User: FliT, a chaperone of flagellar assembly, offers a binder a helical surface where greasy side chains lie among arginines, lysines and glutamates. A binder must bury the grease without stranding the charges. Which side chains manage both? Here are the two chains.
Target, FliT from Bacillaceae: MNRVQPIYDITIKIQRILEGDISANMRQEVIDQINTLLLERGTYMEHASEPFTKEELELGRKLLPINQVIERKMEAIFAEIKDEMKQVKKQKQSNRKYINPYENIHTIDGMFMDKKK
Binder, the starting minibinder: NIFLLLQLLFQIHIFSIILISALLGALEDIINDDDDDDDDDDDDDDVIDELYDEMNQYSSFTKKINDDDDDDDDDD

Predicted structure:
């Protein structure tokens, strides 16, 4: 029985979710899904320590580059949100000095819930 | 041991998703807060940059460990 197989299957699910559309409207749902999958994967990982079979080692080796791609995608998402935060701060400062409401509304295309809960 | 590397990567992923979730919450707070923050948003930017650098540092650490593991495979 390969104890790494469920870890691999969950990792593939995580990768597919991250390859999907992670627009502003979907981010919270994606984060919730990833968080659940990461916790589930951690549980399986606890059972896969110490006595490793040859098949487990081979499958683990395939997991390494996949997990590195996942990490790079998470870094990209973090950087994207960080950049949006800086843009929102700049727009709020500009709104105080001179207002261009058309450009601000167009930039915030997600129609954030400040209009609606 | 490749499973030690995997455990480290899994912890990094958990750390990354926590940071992403916290940053998204901070973004929503900024969007919903009509009050001006002359309270030095510069401090917030520094903290965010430090978290981003910490996440990258962990990523580089796992990449460095992975490279050492490749060398051990060729040590025959």
């Amino acid at each position: 029985m390969n104890r790494v197989q469920p870890i691999y299957d969950i990792t593939i699910k995580i990768q597919r979710i991250l390859e999907g559309d992670i627009s502003a409207n979907m981010r919270q749902e994606v984060i919730d899904q990833i968080n659940t999958l990461l916790l589930e994967r951690g549980t399986y990982m606890e059972h896969a320590s110490e006595p490793f079979t040859k098949e487990e080692l081979e499958l683990g080796r395939k997991l390494l580059p996949i997990n590195q791609v996942i990490e790079r995608k998470m870094e990209a998402i973090f950087a994207e949100i960080k950049d949006e935060m800086k843009q929102v701060k700049k727009q709020k400062q500009s709104n105080r000095k001179y207002i261009n409401p058309y450009e601000n509304i167009h930039t915030i295309d997600g129609m954030f819930m400040d209009k609606k809960k | 041991n490749i499973f030690l590397l995997l455990q480290l990567l899994f912890q990094i992923h958990i750390f990354s998703i926590i940071l992403i979730s916290a940053l998204l919450g901070a973004l929503e707070d900024i969007i919903n807060d009509d009050d001006d923050d002359d309270d030095d948003d510069d401090d917030d930017d520094d903290v965010i940059d430090e978290l981003y650098d910490e996440m990258n540092q962990y990523s580089s650490f796992t990449k460095k460990i992975n490279d050492d593991d490749d060398d051990d495979d060729d040590d025959d």

Expert: Everything here, shapes and outcomes alike, is what a structure prediction model expects, not something measured, and real binding may differ. The binder is two helices joined by an acidic loop. Helix 1 lays a mostly greasy face along the target, while helix 2 adds contacts and acidic residues near target lysines. The starting design is the first incumbent, and an edit is carried forward only if it is predicted to improve on it.

User: The first step is L6N/D49E. In helix 1, L6 rests against target L63 and L64; in helix 2, D49 forms salt bridges with target K82 and K86. Is the variant predicted to bind more tightly than the incumbent?

Expert: No; predicted binding is far weaker, and the incumbent stays. The model finds no reliable placement for either new residue. A likely reason is that N6 puts a polar group where leucine met leucines, though the pairing leaves D49E's share unknown.

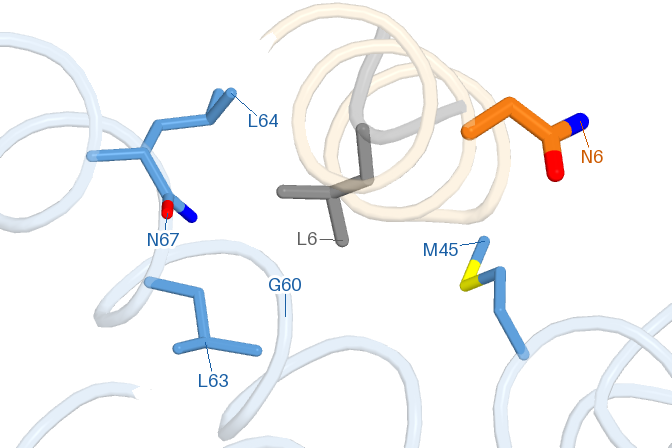
L6N (new side chain orange, old gray) laid onto the earlier design's pose, with target M45, G60, L63, L64 and N67 in blue. Only one of the repeated predictions is pictured each time, with dashes for its possible hydrogen bonds; the text counts only contacts that most of the models share.

User: Next, F10P/Y52I. F10, in helix 1, touches target I7, R41 and M45. Y52, in helix 2, lies on F78 and A79. Is this the better binder?

Expert: No, it is predicted to be a much poorer one, so the incumbent stays. Neither residue keeps a dependable position against the target. Proline inside a helix usually disrupts it, which probably matters here, but Y52I also removes an aromatic ring and the two effects can't be separated.

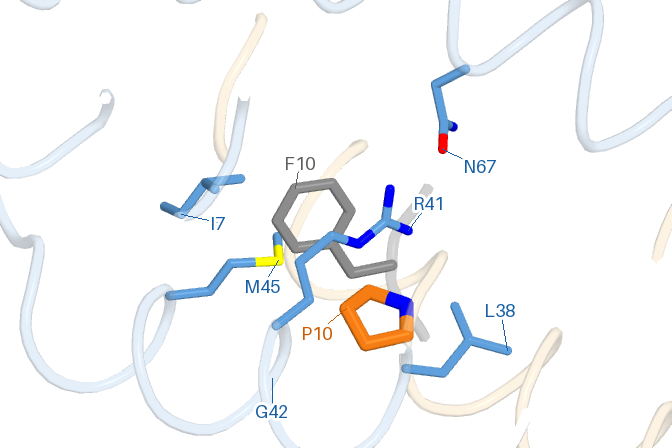
F10P, with target I7, L38, R41, G42, M45 and N67.

User: Now L9A/D33N. L9 touches target L64 and N67 from helix 1, and D33, in the loop, hydrogen-bonds through its backbone to K92. How does this variant compare with the incumbent?

Expert: It is expected to bind about as the incumbent does, and isn't carried forward. A9 still reaches N67 but loses L64, and N33 has only a faint contact with K92. Perhaps neither original contact contributes much, since shrinking one and weakening the other costs little overall.

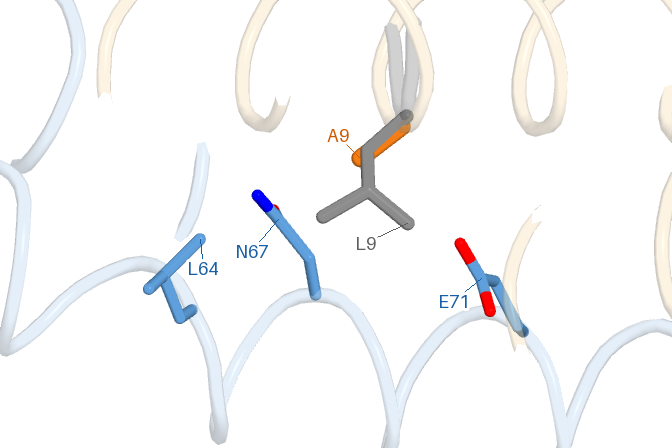
L9A, with target L64, N67 and E71.

User: The next step is L51F/M55K, both in helix 2. L51 only grazes target F78, while M55 lies against E75 and F78. Does this pair bind more tightly?

Expert: No; the model predicts much weaker binding, and the incumbent stays. The binder's placement becomes uncertain at both positions. One plausible cause is the added bulk of F51, another the charge K55 brings close to F78; the step doesn't say which.

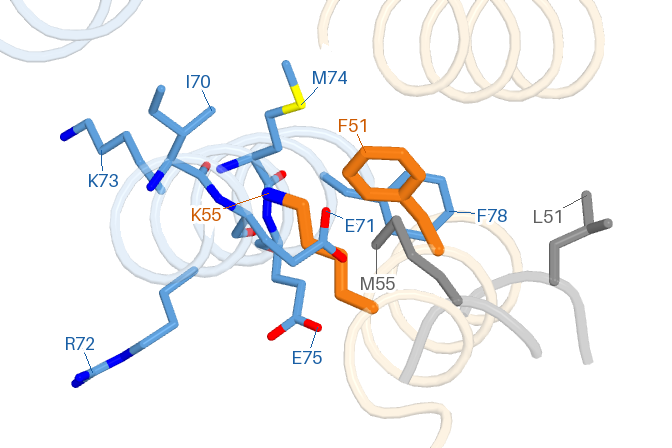
M55K and L51F laid onto the earlier design's pose, with target I70, E71, R72, K73, M74, E75 and F78.

User: Then F3S/F10M, in helix 1. F3 sits among target V4, M45, F52 and L57, and F10 touches I7, R41 and M45. Is it a better binder?

Expert: No, it is predicted to be a poorer one, and the incumbent stays. Neither S3 nor M10 is placed with confidence. Both edits give up an aromatic ring, and S3 is also much smaller, so lost contact area is a reasonable guess.

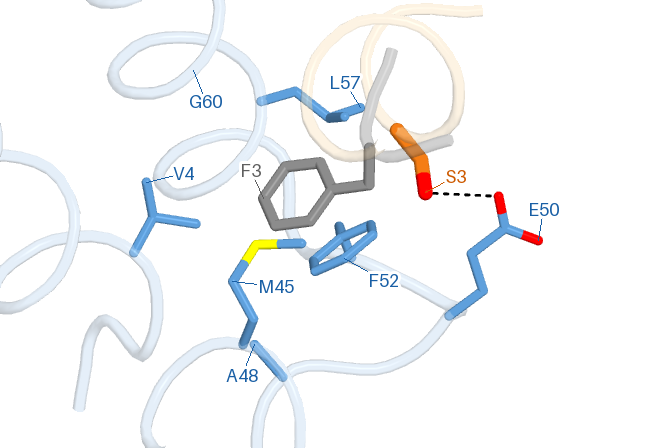
F3S, with target V4, M45, A48, E50, F52, L57 and G60.

User: Next comes F10H/H13Q. F10 has the contacts just described. H13, also in helix 1, touches target L38, N67, I70, E71 and M74, and hydrogen-bonds to R41 and to the backbone of N67. How does the variant compare?

Expert: It is predicted to bind more tightly, so H10 and Q13 join the incumbent. H10 now hydrogen-bonds to R41 while touching L38, G42 and M45. Q13 hydrogen-bonds to R41 and N67, and keeps I70 and M74. The likely gain is polar groups that answer R41 without leaving the greasy neighbors, though the two edits share the credit.

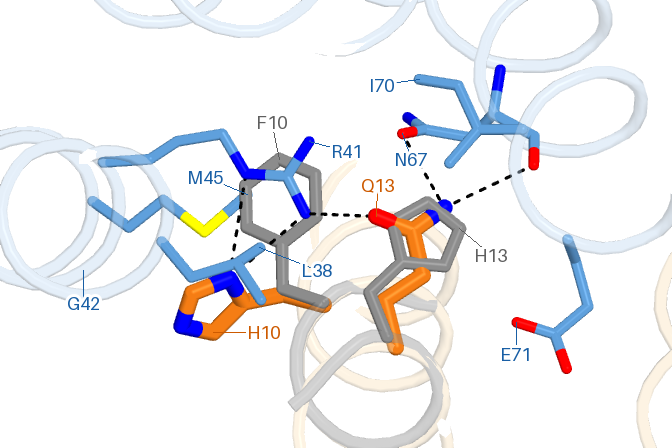
H13Q and F10H, with target L38, R41, G42, M45, N67, I70 and E71.

User: From that incumbent, take H10Q/I20L. H10 has the contacts you just gave, and I20, further along helix 1, touches target I31, M74, I77 and F78. Is it predicted to bind more tightly?

Expert: No; binding is predicted to be weaker, and the incumbent keeps H10 and I20. Q10 still hydrogen-bonds to R41, and also to the backbone of L38, but of its other contacts only M45 remains. L20 touches the same four residues as before. Q10's narrower contact may be the cost, but the contacts don't settle it.

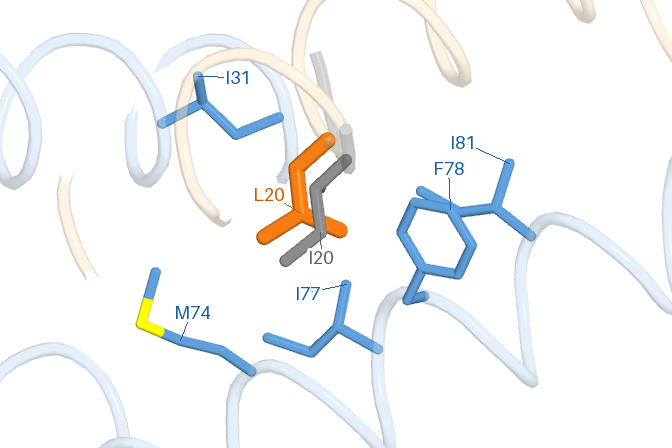
I20L, with target I31, M74, I77, F78 and I81.

User: Now Q13S/Y52K. Q13 hydrogen-bonds to target R41 and N67 and touches I70 and M74. Y52 now reaches E75, F78, A79 and K82. Is this the better binder?

Expert: No, it is predicted to be the poorer binder, and the incumbent stays. S13 hydrogen-bonds to N67 and E71 but loses R41, while K52 keeps only F78. Serine's short reach and the loss of tyrosine's ring both look costly, and K52 also sets a positive charge in a region that includes K82.

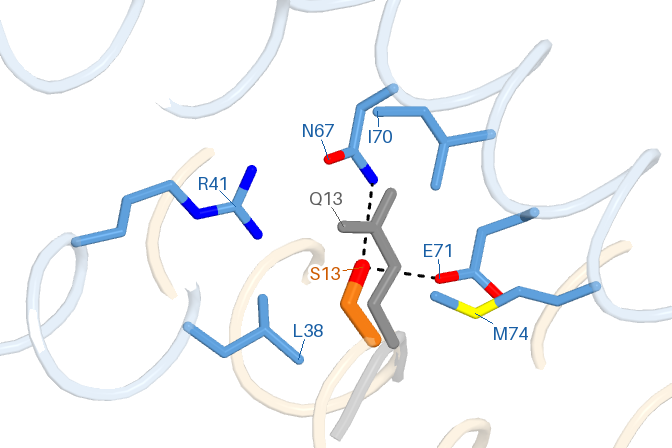
Q13S, with target L38, R41, N67, I70, E71 and M74.

User: Next, L9Q/M55I. L9 now touches only target N67, while M55 lies against M74, E75 and F78. How does this variant compare with the incumbent?

Expert: It is expected to bind more tightly, so Q9 and I55 are carried forward. Q9 hydrogen-bonds to N67 and to the backbone of L64, and touches both residues. I55 has no lasting contact with the target. The new hydrogen bonds beside N67 probably help, but M55I came along too, so its effect stays open.

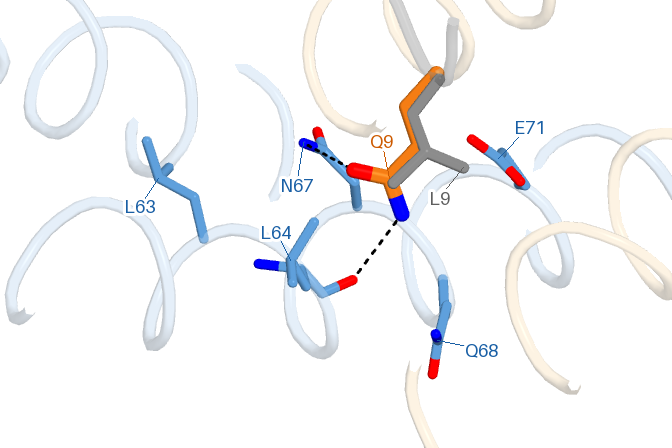
L9Q, with target L63, L64, N67, Q68 and E71.

User: The next step is L23F/Y52L/N56T. L23, in helix 1, touches target F78, I81, K82 and M85. In helix 2, Y52 hydrogen-bonds to the backbone of M74 and E75 and rests on E75 and F78, and N56 hydrogen-bonds to E75. Does it bind more tightly?

Expert: No; weaker binding is predicted, and the incumbent stays. F23 keeps only F78 and M85. L52 touches F78 and K82 but can't hydrogen-bond through its side chain, and T56 loses E75. Fewer polar contacts around E75 may explain part of the drop, with no edit singled out.

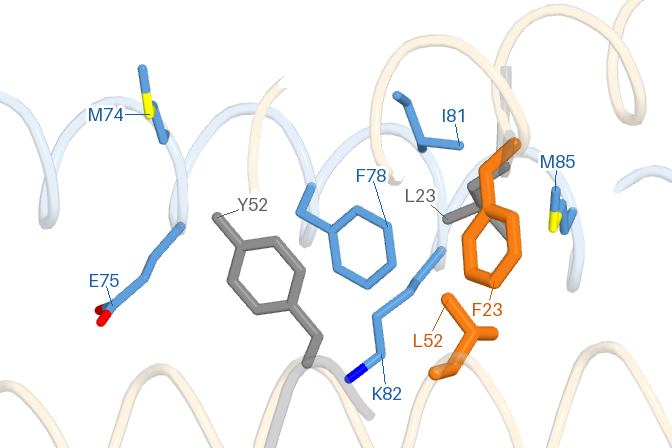
L23F and Y52L, with target M74, E75, F78, I81, K82 and M85.

User: Now L5N/L6R/I20E, all in helix 1. L5 touches target L64; L6 touches G60, L63 and L64; I20 touches I31, M74 and F78. Is this a better binder?

Expert: No, a far poorer one is predicted, and the incumbent stays. None of the three new side chains settles into a trustworthy position. Three greasy residues become polar or charged at once, which likely strips the helix of much of its grip on the target's greasy surface.

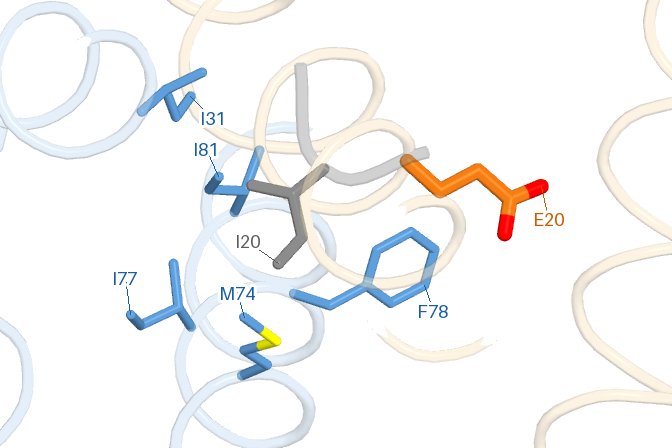
I20E laid onto the earlier design's pose, with target I31, M74, I77, F78 and I81.

User: Next, L23F/I48V. L23 has its four contacts at target F78, I81, K82 and M85, and I48, in helix 2, lies on F78. How does the variant compare?

Expert: It is predicted to bind more weakly than the incumbent, which stays. F23 keeps F78, K82 and M85 but loses I81, and V48 still touches F78. Elsewhere, D45 loses its salt bridge with K89. Phenylalanine may simply fit less well than leucine here, though the step can't prove it.

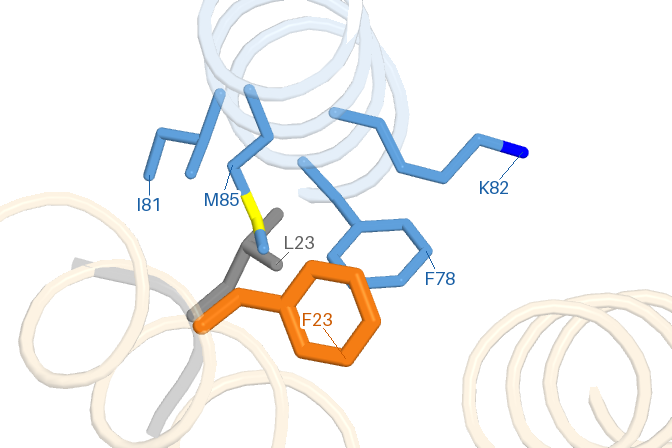
L23F, with target F78, I81, K82 and M85.

User: Then F3E/S16I/D42E. F3 now touches target V4, F52 and L57; S16, in helix 1, touches M74; and D42, in the loop, forms a salt bridge with K89. Is tighter binding predicted?

Expert: No; binding is predicted to be weaker, and the incumbent stays. E3 keeps F52 but sits near E50, a like charge. I16 still touches M74, while E42 no longer holds any target residue. The lost salt bridge to K89 is one plausible cost, but three edits changed together.

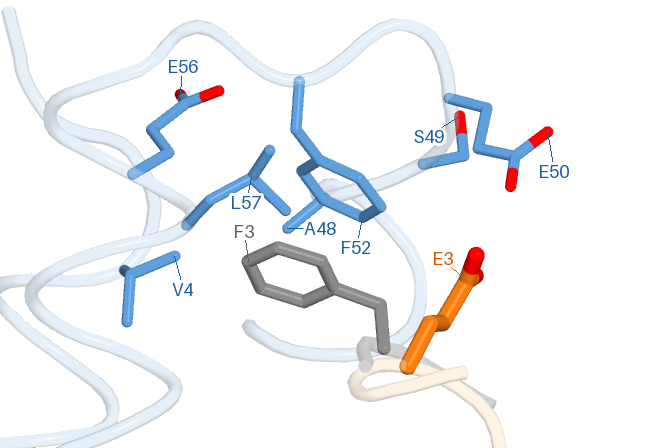
F3E, with target V4, A48, S49, E50, F52, E56 and L57.

User: Now F3Y/L6N, in helix 1. F3 touches target V4, F52 and L57, and L6 touches G60, L63 and L64. Is this the better binder?

Expert: No, it is predicted to be much the poorer, and the incumbent stays. The model can't place Y3 or N6 with any assurance. Trading leucine for polar asparagine among leucines is the likelier problem, since tyrosine at least keeps an aromatic ring.

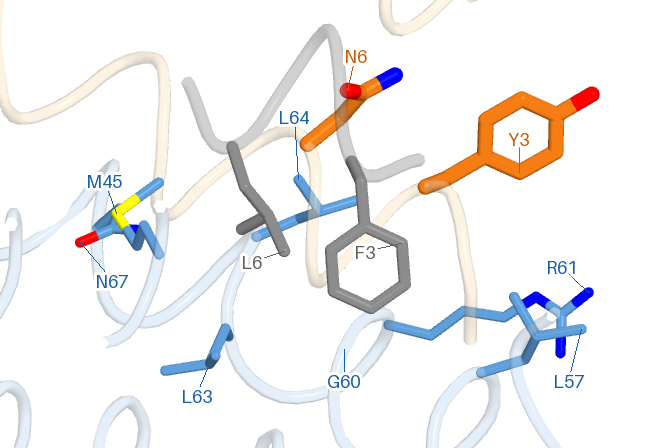
F3Y and L6N laid onto the earlier design's pose, with target M45, L57, G60, R61, L63, L64 and N67.

User: Next, D37E/K63R/D73T. D37, in the loop, and D73, near the binder's end, hold nothing on the target. K63, in helix 2, touches target Q68 and lies near R72, a like charge. How does this variant compare?

Expert: It is expected to bind just about as the incumbent does, and isn't carried forward. E37 makes a slight contact with R96, R63 still touches Q68, and T73 remains free of the target. Little changes at the contacts, which fits a level result.

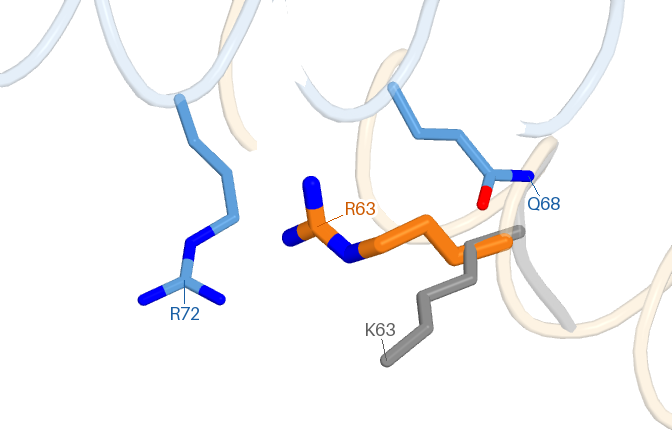
K63R, with target Q68 and R72.

User: The next step is L6K/I20N/L23D, all in helix 1. L6 touches target G60, L63 and L64; I20 touches I31, M74 and F78; L23 touches F78, I81, K82 and M85. Does it bind more tightly?

Expert: No; far weaker binding is predicted, and the incumbent stays. All three replacements lose any well-defined seat on the target. Swapping three greasy side chains for polar or charged ones probably leaves the greasy surface poorly covered.

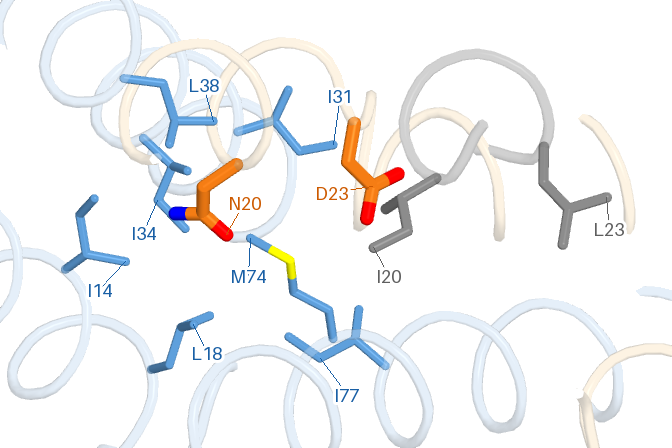
L23D and I20N laid onto the earlier design's pose, with target I14, L18, I31, I34, L38, M74 and I77.

User: Now F3E/D41L/N66V. F3 touches target V4, F52 and L57. D41, in the loop, touches nothing on the target, and N66, in helix 2, rests on L64. Is this a better binder?

Expert: Yes, it is predicted to be the better binder, so E3, L41 and V66 are carried forward. E3 again keeps F52 and sits near E50, L41 still lacks a target contact, and V66 stays on L64. A greasy valine suits L64 better than asparagine does, which may help, but the contacts don't show which edit matters most.

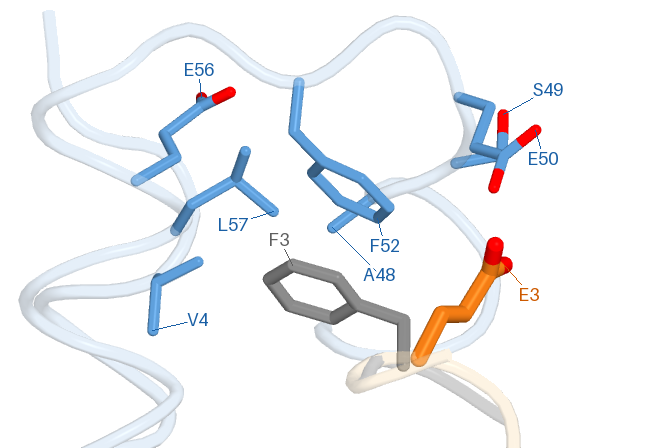
F3E, with target V4, A48, S49, E50, F52, E56 and L57.

User: Next, Y52F/N56A, in helix 2. Y52 hydrogen-bonds to the backbone of target M74 and E75 and rests on E75 and F78; N56 hydrogen-bonds to E75. How does this compare with the incumbent?

Expert: It is expected to bind about equally well, so the incumbent stays. F52 keeps E75 and F78 without the hydrogen bonds, and A56 only brushes E75. The aromatic ring may count for more here than the polar groups.

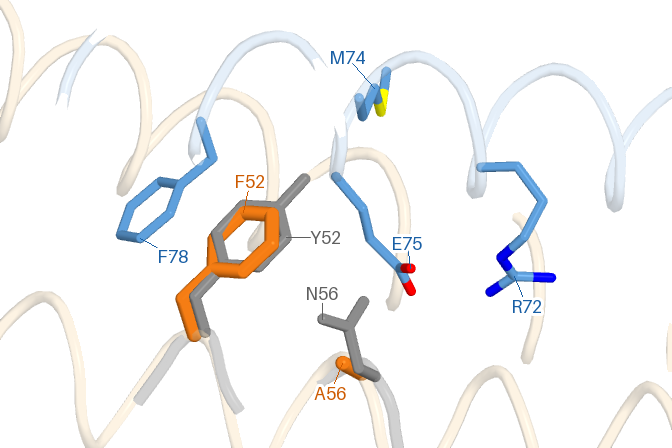
Y52F and N56A, with target R72, M74, E75 and F78.

User: Which design stands as the overall best?

Expert: The incumbent from the F3E/D41L/N66V step. It differs from the start by F3E, L9Q, F10H, H13Q, D41L, M55I and N66V, and is predicted to bind far better than the starting design.
Final design: NIELLLQLQHQIQIFSIILISALLGALEDIINDDDDDDDDLDDDDDVIDELYDEINQYSSFTKKIVDDDDDDDDDD

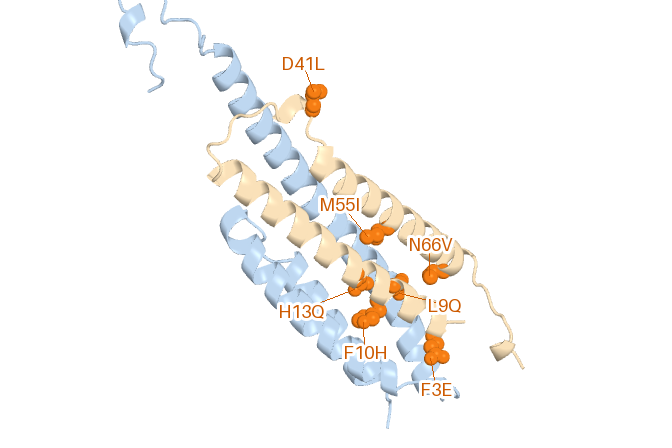
The whole final complex, target pale blue and binder pale orange, with the side chains that differ from the start as orange spheres.

User: So what does this target want from a binder?

Expert: The predictions favor a greasy spine along helix 1. L6 should stay greasy against L63 and L64: every step that made it polar or charged fared far worse, though always alongside other edits. I20, against I31, M74 and F78, shows the same pattern with glutamate and asparagine. At L23, phenylalanine appears only in weaker variants and aspartate in a far weaker one, so leucine is the safer choice.

Beside that spine, polar side chains that also touch grease are favored. H10 and Q13 both reach R41, and Q9 and Q13 both reach N67, while alanine at position 9 was merely neutral in its pairing. Avoid proline at position 10, with the caution that it was tried only with Y52I.

On helix 2, an aromatic residue at position 52 looks best over E75 and F78, since phenylalanine held level while isoleucine, lysine and leucine all appeared in weaker variants. Acidic residues at 45 and 49 suit K89 and K82. Position 55 tolerates isoleucine, but lysine there came with a large loss. Position 3 stays unsettled, because glutamate appears in both a weaker and a stronger variant.